Tuning an antibody Fv against a LysR substrate-binding domain

Target, a LysR substrate-binding domain-containing protein from Betaproteobacteria: MRGCDVEPLGAMRYRCVASPQFRARWFVKGMTRAVVRQAPAVVFARKDRLQSDFLLKHFGVPEDGFPRHYVPASDPYMQAIVLGLGWGMLPELQMRDMRERGMVVDLAPTRPVDVALYWHAWKVQSPRMERLSRTLVTQARQLLKGGRA

Starting Fv: VH: QVHLVQSGSELKKPGASVKVSCKASGYISSIGSIKWVRQAPGQGLEWMGWINTITGVPAYAQGFTGRFVFSLDTSVDTAFLEISSLKTEDTGIYYCATIVIYRVSPTSPRKEFKDVWGRGTLVTVSS VL: QSVLTQPPSASGTPGQSVNISCSGSSSILGINDVYWYQQLPGTAPKLLIYRNNERLSGVPDRFSGSKSDTSASLAISGLRSEDEADYYCATLESFDLPWLFGGGTKLTVL

The predicted pose of the binder on its target:
């Protein structure tokens, strides 16, 4: 009766990144279990599992086994990584530009993290909201992995 | 239109220092980064590293972590390369460069690259 | 010493096609984008190809790039005398920030 329609958009590919200074300080010999347990991560929200799932999968580090800063806003999150407060996860589309500009380095080039994205829309919308929804879905599918027809 | 204007040629003796300037035509802090490239006479291109123009933090390539210092002065929109204890093998042309990435229009997902280089500064170290 | 290996020279006549190769390990070329630079005599380098196969605005379509896990190639069709230059491949190394240049290829147009 009441609820949302769910439309798949594709996958957002994330990369494990840090500023060059942070990498030089913490990851001179790459990411290792010992180092990732001490090098602070920048995490978007307490429910965000990007870093914790990555560290568990590749290093066996438990969810509470690494230090972190919570930065729950997109621009401050990115700036925290660039300023060297910690390593983090950035969308690959954003990382390519920033890497070319010398702002970040890719810490784990062979280990991307793909996150499926969905559009949630109320079943009853105004014509203006419906047009906005169609535009957003179309543009997102152009950019995401597996989103294009 | 971003332009990078480099200082003129330098003639130095071994043991001296040199400071090469790279002035941006606009606000250097909006550029993002400045890369430094060396080219010895008759040789290929060699990345020396870069400086983040927002944070002022340099990063150096292997072999450039000693006598080479990148710095930034935002009050005059200029990046600097300083080489101390000059050696004859430091002779070459030193370029500053950046990449500008922009959208063709505000609504386009398509981006364009513009590659911007200074004309180079010849540094000659001769005894 | 470059970890990206290019032939030191290449040649062709006007109208011909030429390929300039760039070889490297899969730990570099398999995971990094390749960039191609042209350096005309007495001038600063100029980026032609970025991200393996994308041409910068104003670069003629007779220049094209390709990449595999261990090599990249710059193809130049319809050679012209103004193409006589040094050509460099470049990439970023994952653990160091600086750009890595190939040794360069001197192209002669006869």
């Amino acid at each position: 009766m009441r609820g949302c329609d769910v439309e798949p958009l594709g996958a957002m590919r994330y990369r494990c990144v840090a500023s060059p200074q942070f990498r030089a300080r913490w990851f001179v010999k790459g990411m290792t279990r010992a180092v990732v347990r001490q090098a602070p991560a920048v995490v978007f929200a307490r429910k965000d599992r990007l870093q914790s799932d990555f560290l568990l999968k590749h290093f066996g580090v438990p969810e509470d086994g690494f230090p972190r800063h919570y930065v729950p806003a997109s621009d401050p999150y990115m700036q925290a990584i660039v300023l060297g407060l910690g390593w983090g996860m950035l969308p690959e589309l954003q990382m390519r530009d920033m890497r070319e500009r010398g702002m970040v380095v890719d810490l784990a080039p062979t280990r991307p993290v793909d996150v499926a994205l969905y559009w949630h829309a109320w079943k009853v919308q105004s014509p203006r909201m419906e047009r906005l929804s169609r535009t957003l879905v179309t543009q997102a599918r152009q950019l995401l992995k597996g989103g294009r027809a | 239109q971003v332009h990078l204007v480099q200082s003129g040629s330098e003639l130095k003796k071994p043991g001296a220092s040199v400071k090469v300037s790279c002035k941006a035509s606009g606000y250097i802090s909006s550029i993002g980064s400045i890369k430094w490239v060396r080219q010895a006479p008759g040789q290929g291109l060699e990345w020396m590293g870069w400086i983040n123009t927002i944070t002022g933090v340099p990063a150096y390539a292997q072999g450039f972590t000693g006598r080479f210092v990148f710095s930034l002065d935002t009050s005059v929109d200029t990046a600097f390369l300083e080489i101390s204890s000059l050696k004859t093998e430091d002779t070459g042309i030193y370029y500053c460069a950046t990449i500008v990435i922009y959208r063709v229009s505000p609504t386009s997902p398509r981006k364009e690259f513009k590659d911007v280089w200074g004309r180079g500064t010849l540094v000659t170290v001769s005894s | 010493q470059s970890v990206l290996t290019q032939p030191p020279s290449a040649s062709g006549t006007p109208g011909q096609s030429v390929n300039i190769s760039c070889s490297g390990s899969s730990s570099i070329l398999g995971i990094n984008d390749v960039y191609w630079y042209q350096q005309l005599p007495g001038t600063a380098p100029k980026l032609l190809i970025y991200r393996n196969n994308e041409r910068l605005s104003g670069v003629p379509d007779r220049f094209s790039g390709s990449k595999s896990d261990t090599s990249a190639s710059l193809a130049i069709s319809g050679l012209r005398s103004e193409d006589e230059a040094d050509y460099y491949c470049a990439t970023l190394e994952s653990f160091d920030l600086p750009w890595l240049f190939g040794g360069g290829t001197k192209l002669t147009v006869l």

The site centers on a charged helical stretch of the target (R96, D97, R99, E100, R101), with P20, Q21, R23 and nearby loop residues such as M103, V105 and P109 around it. Binder residues carry H: or L: for the heavy or light chain, target residues have no prefix, and numbering is sequential along each chain. All structures and binding effects here are computed, not measured. Each mutant is compared with the parent sequence, the best design up to that point.

H:S30G + L:I31T + L:S94L is predicted to weaken binding greatly. In the parent, L:I31 rests against P109, H:S30 grazes R101, and L:S94 lies at the edge of R99, D106 and P109. The mutant cannot be placed reliably on the target, and no single substitution can be blamed.

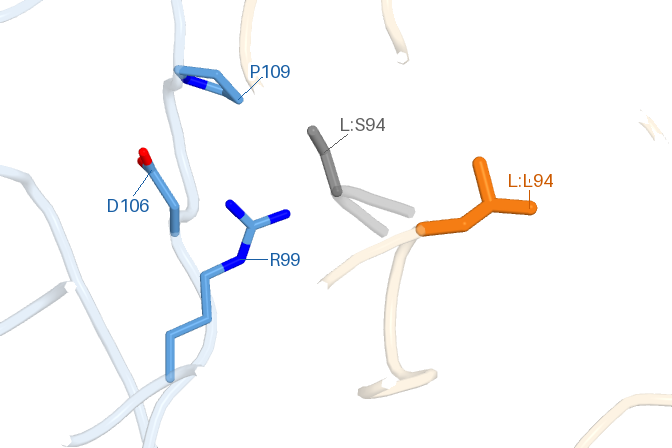
L:S94L overlaid on the parent's pose near R99, D106 and P109, with the old side chain gray, the new one orange and target residues blue. In every panel, a dashed line is a polar contact in that particular model; the discussion ignores those that don't recur across predictions.

H:F113Y, in CDR-H3, comes out ahead in the prediction. Phenylalanine only packs against E100, whereas tyrosine keeps that contact and adds a hydrogen bond, probably because its hydroxyl suits the carboxylate. Elsewhere, L:S94 forms a backbone hydrogen bond with D106 and L:D96 a salt bridge with R23, while H:K35 and L:N32 lose hydrogen bonds to E100 and R99. The mutant becomes the parent sequence.

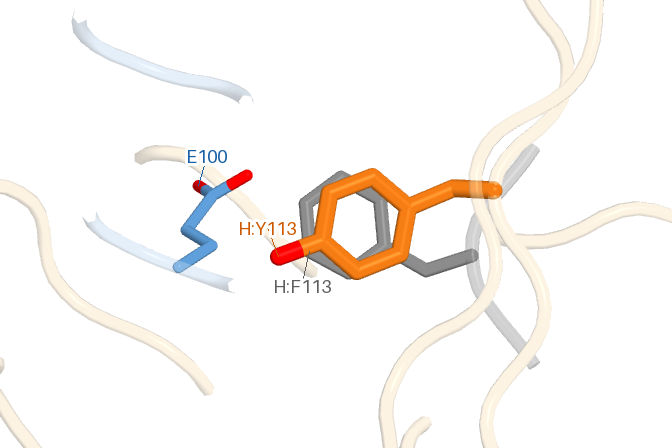
H:F113Y beside E100.

For H:V100I, the predicted effect is negative. Neither side chain touches the target consistently, so the extra bulk may act by shifting CDR-H3 and its neighbors. Contacts appear with D97, R99 and R101, but CDR-L3 loses its hydrogen bond to D106 and its packing against R23 and V105. The parent is kept.

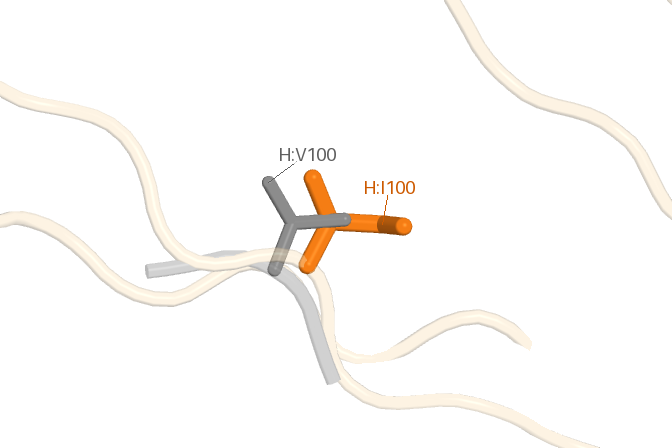
H:V100I, with no target residue close enough to draw.

H:G32Y, in CDR-H1, is expected to reduce affinity. Tyrosine lies against R101 and M103, which glycine only brushes. However, H:I31 loses its backbone hydrogen bond to R101, H:I54 leaves M103, and the L:S94 bond to D106 disappears. In this parent, those losses seem to outweigh the new contacts.

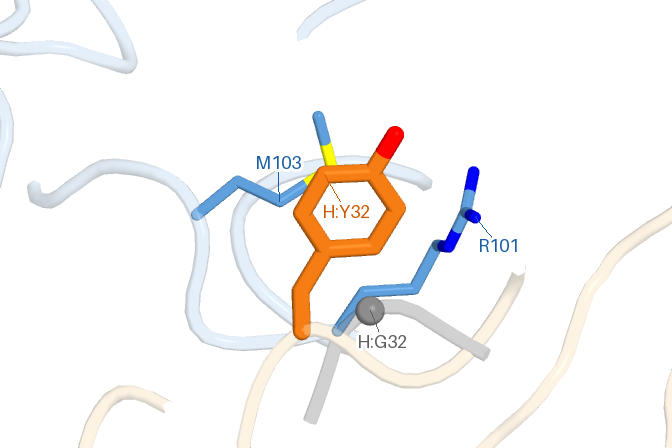
H:G32Y with R101 and M103.

L:L97G, in CDR-L3, gives a large predicted loss. Leucine makes hydrophobic contact with P20 and V105, and with glycine there is no trustworthy model of the complex. Removing that packing and loosening the backbone may be more than the loop tolerates in this sequence.

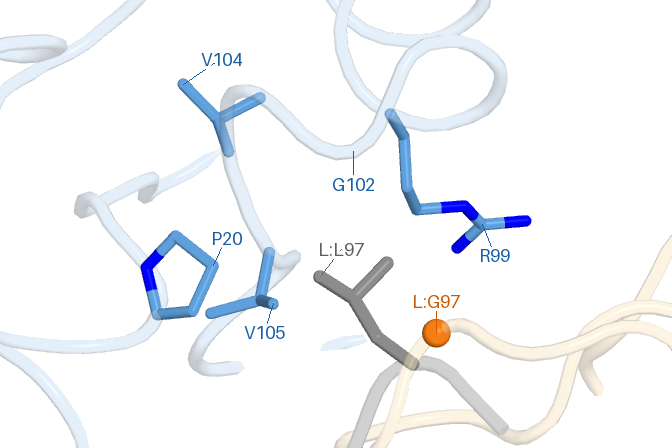
L:L97G near P20, R99, G102, V104 and V105.

L:D96R leaves predicted binding about unchanged. Aspartate forms a salt bridge with R23, while arginine only skims V105. The bridge apparently contributes little overall, and the parent stays.

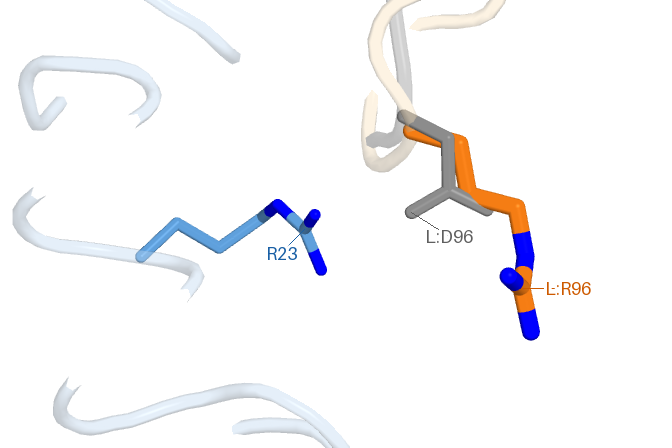
L:D96R near R23.

L:R51Y, in CDR-L2, falls far behind in the prediction. Arginine forms salt bridges with D97 and E100, despite lying close to the target's positive R96. A neutral tyrosine cannot supply that charge pairing, which may be why the mutant has no dependable binding pose.

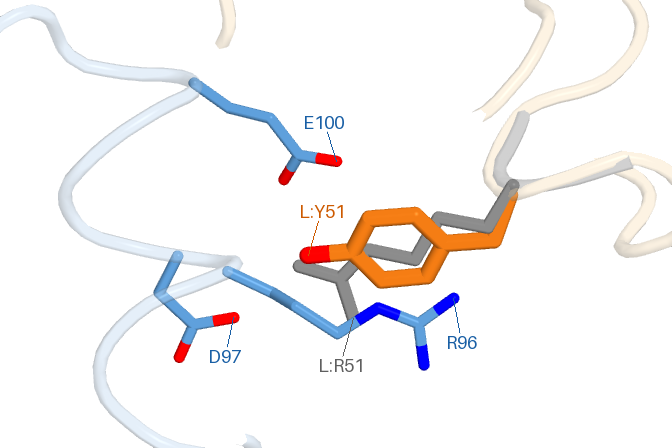
L:R51Y overlaid on the parent's pose, with target residues R96, D97 and E100.

H:G32Y + L:D96R + L:L97G is predicted to strengthen binding greatly. H:Y32 again covers R101 and M103, and H:I101 gains contact with R101, at the cost of the H:I31 and H:I54 contacts. L:R96 trades the salt bridge for a like-charge approach to R23, and L:G97 retains only a faint touch on V105. These contacts do not explain the result. Perhaps glycine lets CDR-L3 adjust in a way that helps only alongside the other changes. None of the three helps alone, so the credit belongs to the combination, which becomes the parent sequence.

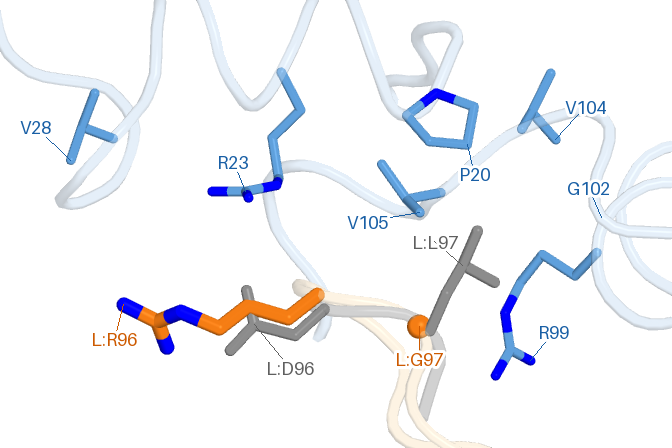
L:L97G and L:D96R among P20, R23, V28, R99, G102, V104 and V105.

L:F95V brings a predicted loss. The phenylalanine ring spans R23, F27, G30 and L107, whereas valine packs against P109 instead. A new backbone hydrogen bond from L:E93 to R99 does not compensate, suggesting that this patch needs a broad side chain.

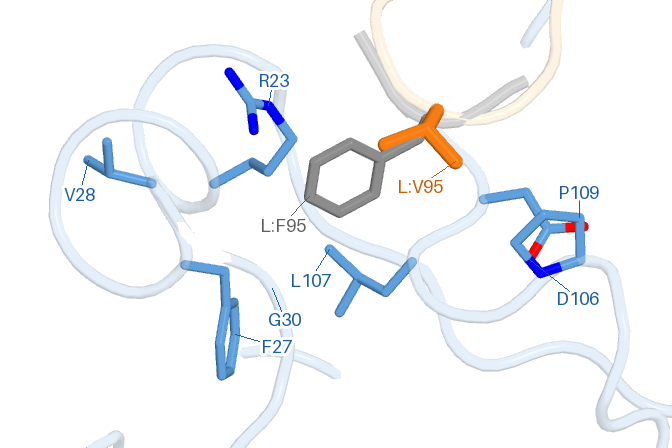
L:F95V with R23, F27, V28, G30, D106, L107 and P109.

The predicted effect of L:L92Y is strongly negative. Leucine packs against R99 and E100 and hydrogen-bonds to R99 through its backbone. Tyrosine still packs against and bonds to R99, but loses E100. Further along CDR-L3, L:S94 parts from D106 and P109, and L:F95 from L107, as though the larger ring displaces the loop.

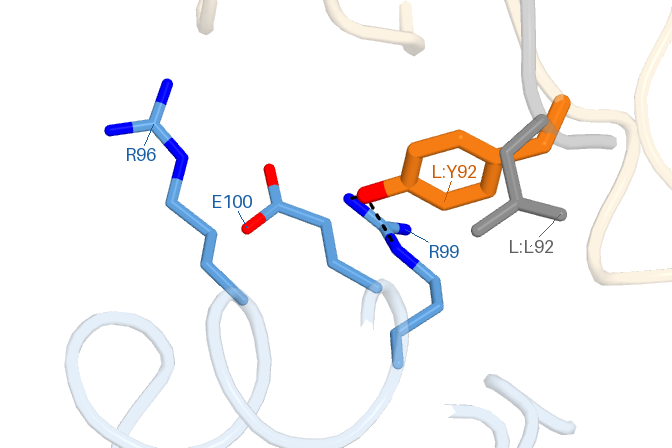
L:L92Y with target residues R96, R99 and E100.

L:L92G is expected to reduce affinity sharply. Glycine has no side chain to lay against R99 and E100, and the modelled pose becomes uncertain. Taken with the tyrosine result, this suggests a space that suits leucine's size.

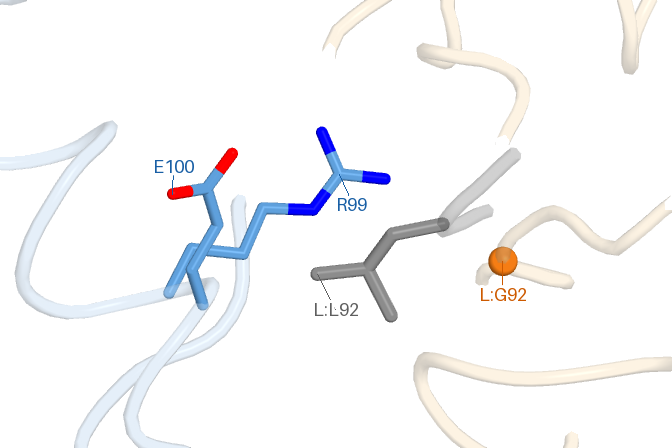
L:L92G beside R99 and E100.

L:Y35R, in CDR-L1, is predicted to weaken binding severely. Tyrosine both packs against and hydrogen-bonds to E100, while the arginine mutant yields no reliable complex. Opposite charge is apparently not enough, and the ring's shape and hydroxyl placement may matter more.

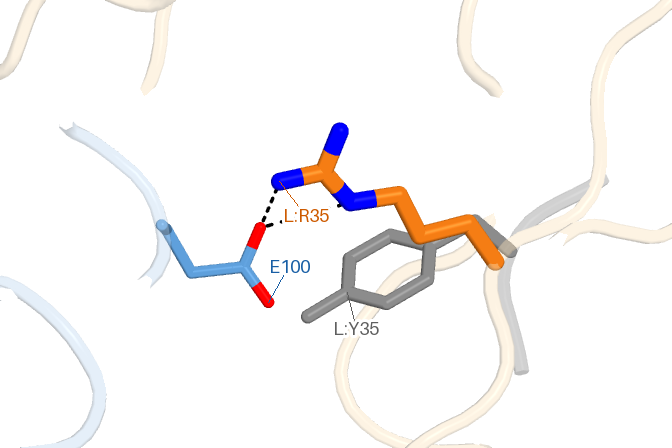
L:Y35R beside E100.

L:S94A is roughly neutral in the prediction. Alanine keeps both the packing against P109 and the hydrogen bond to D106, which joins the two backbones and needs no serine hydroxyl. The parent retains serine.

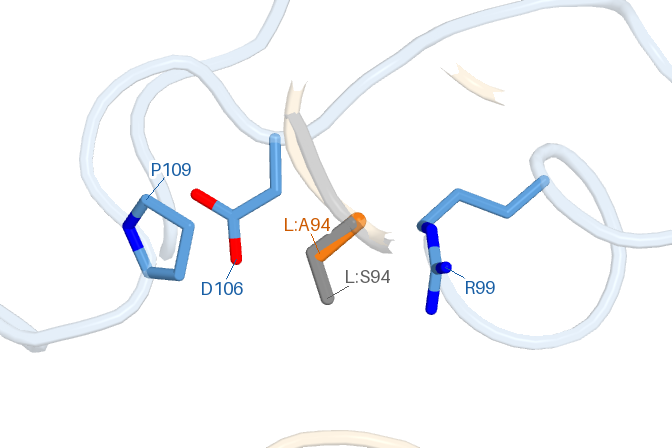
L:S94A with R99, D106 and P109.

L:P98R, in CDR-L3, gives a predicted gain. Neither residue makes lasting contact with the target, so the effect is probably indirect, perhaps through releasing proline's constraint on the backbone. L:D33 gains a salt bridge with R99, while L:L92 loses its backbone hydrogen bond to that residue. This mutant becomes the parent sequence.

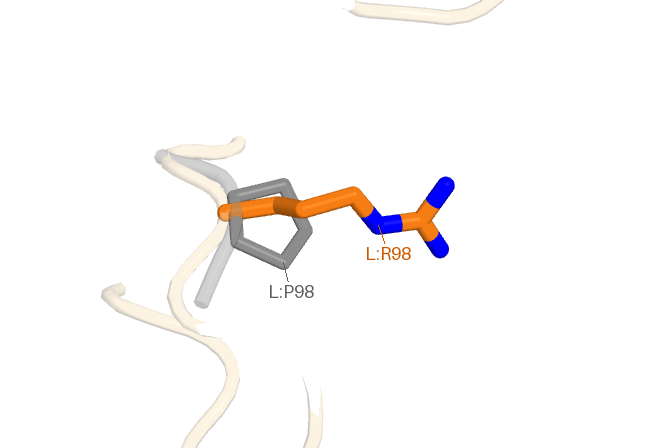
L:P98R, with no target residue within drawing range.

L:E54K, in CDR-L2, makes no appreciable difference to predicted affinity. Neither glutamate nor lysine engages the target steadily, so the charge reversal probably has little to act on. The parent is unchanged.

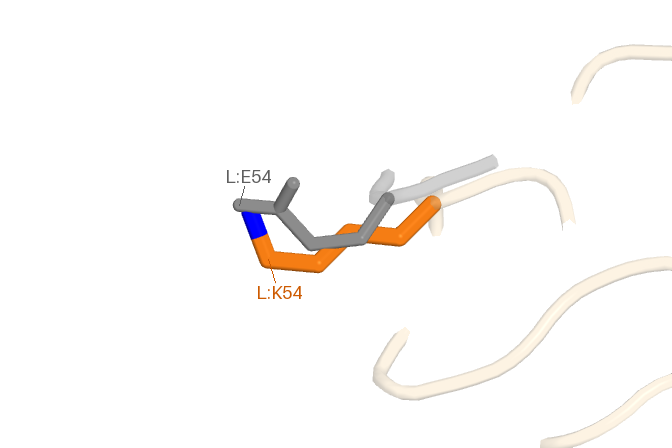
L:E54K, with no target residue near enough to show.

The best design carries H:G32Y + H:F113Y + L:D96R + L:L97G + L:P98R. It comes out far ahead of the start in the prediction, with a confidently modelled interface.

Final Fv: VH: QVHLVQSGSELKKPGASVKVSCKASGYISSIYSIKWVRQAPGQGLEWMGWINTITGVPAYAQGFTGRFVFSLDTSVDTAFLEISSLKTEDTGIYYCATIVIYRVSPTSPRKEYKDVWGRGTLVTVSS VL: QSVLTQPPSASGTPGQSVNISCSGSSSILGINDVYWYQQLPGTAPKLLIYRNNERLSGVPDRFSGSKSDTSASLAISGLRSEDEADYYCATLESFRGRWLFGGGTKLTVL

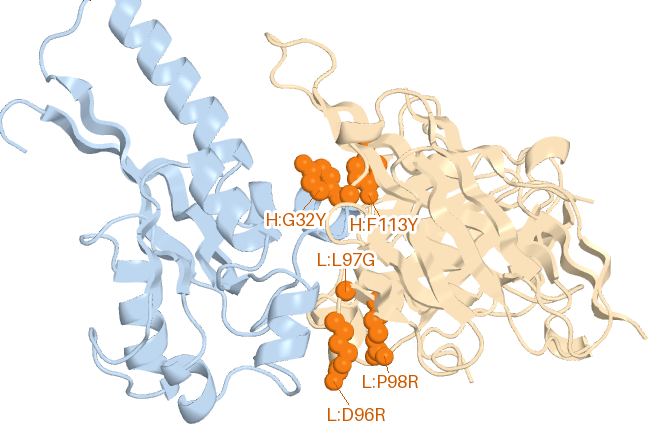
The final complex, with the target pale blue, the binder pale orange and the substituted side chains as orange spheres.

The predictions favor a binder built around the target's charged helix. E100 is best met by tyrosines that both pack and hydrogen-bond, at H:113 and L:35. The acidic pair D97 and E100 calls for a positive side chain at L:51, with H:K111 also pairing with D97, while L:D33 pairs with the target's R96 and R99. Hydrophobic fit matters too: leucine at L:92 against R99 and E100, and a broad aromatic at L:95 toward R23, G30 and L107. Serine or alanine at L:94 preserves the backbone bond to D106.

The predictions disfavor removing the charge at L:51, putting arginine at L:35, resizing L:92, shrinking L:95 or enlarging H:V100. Tyrosine at H:32 and glycine at L:97 are favored only in their combination with L:R96, and should not be introduced singly. Arginine at L:98 is favored over proline, a reminder that positions without direct contact can still shape the modelled interface.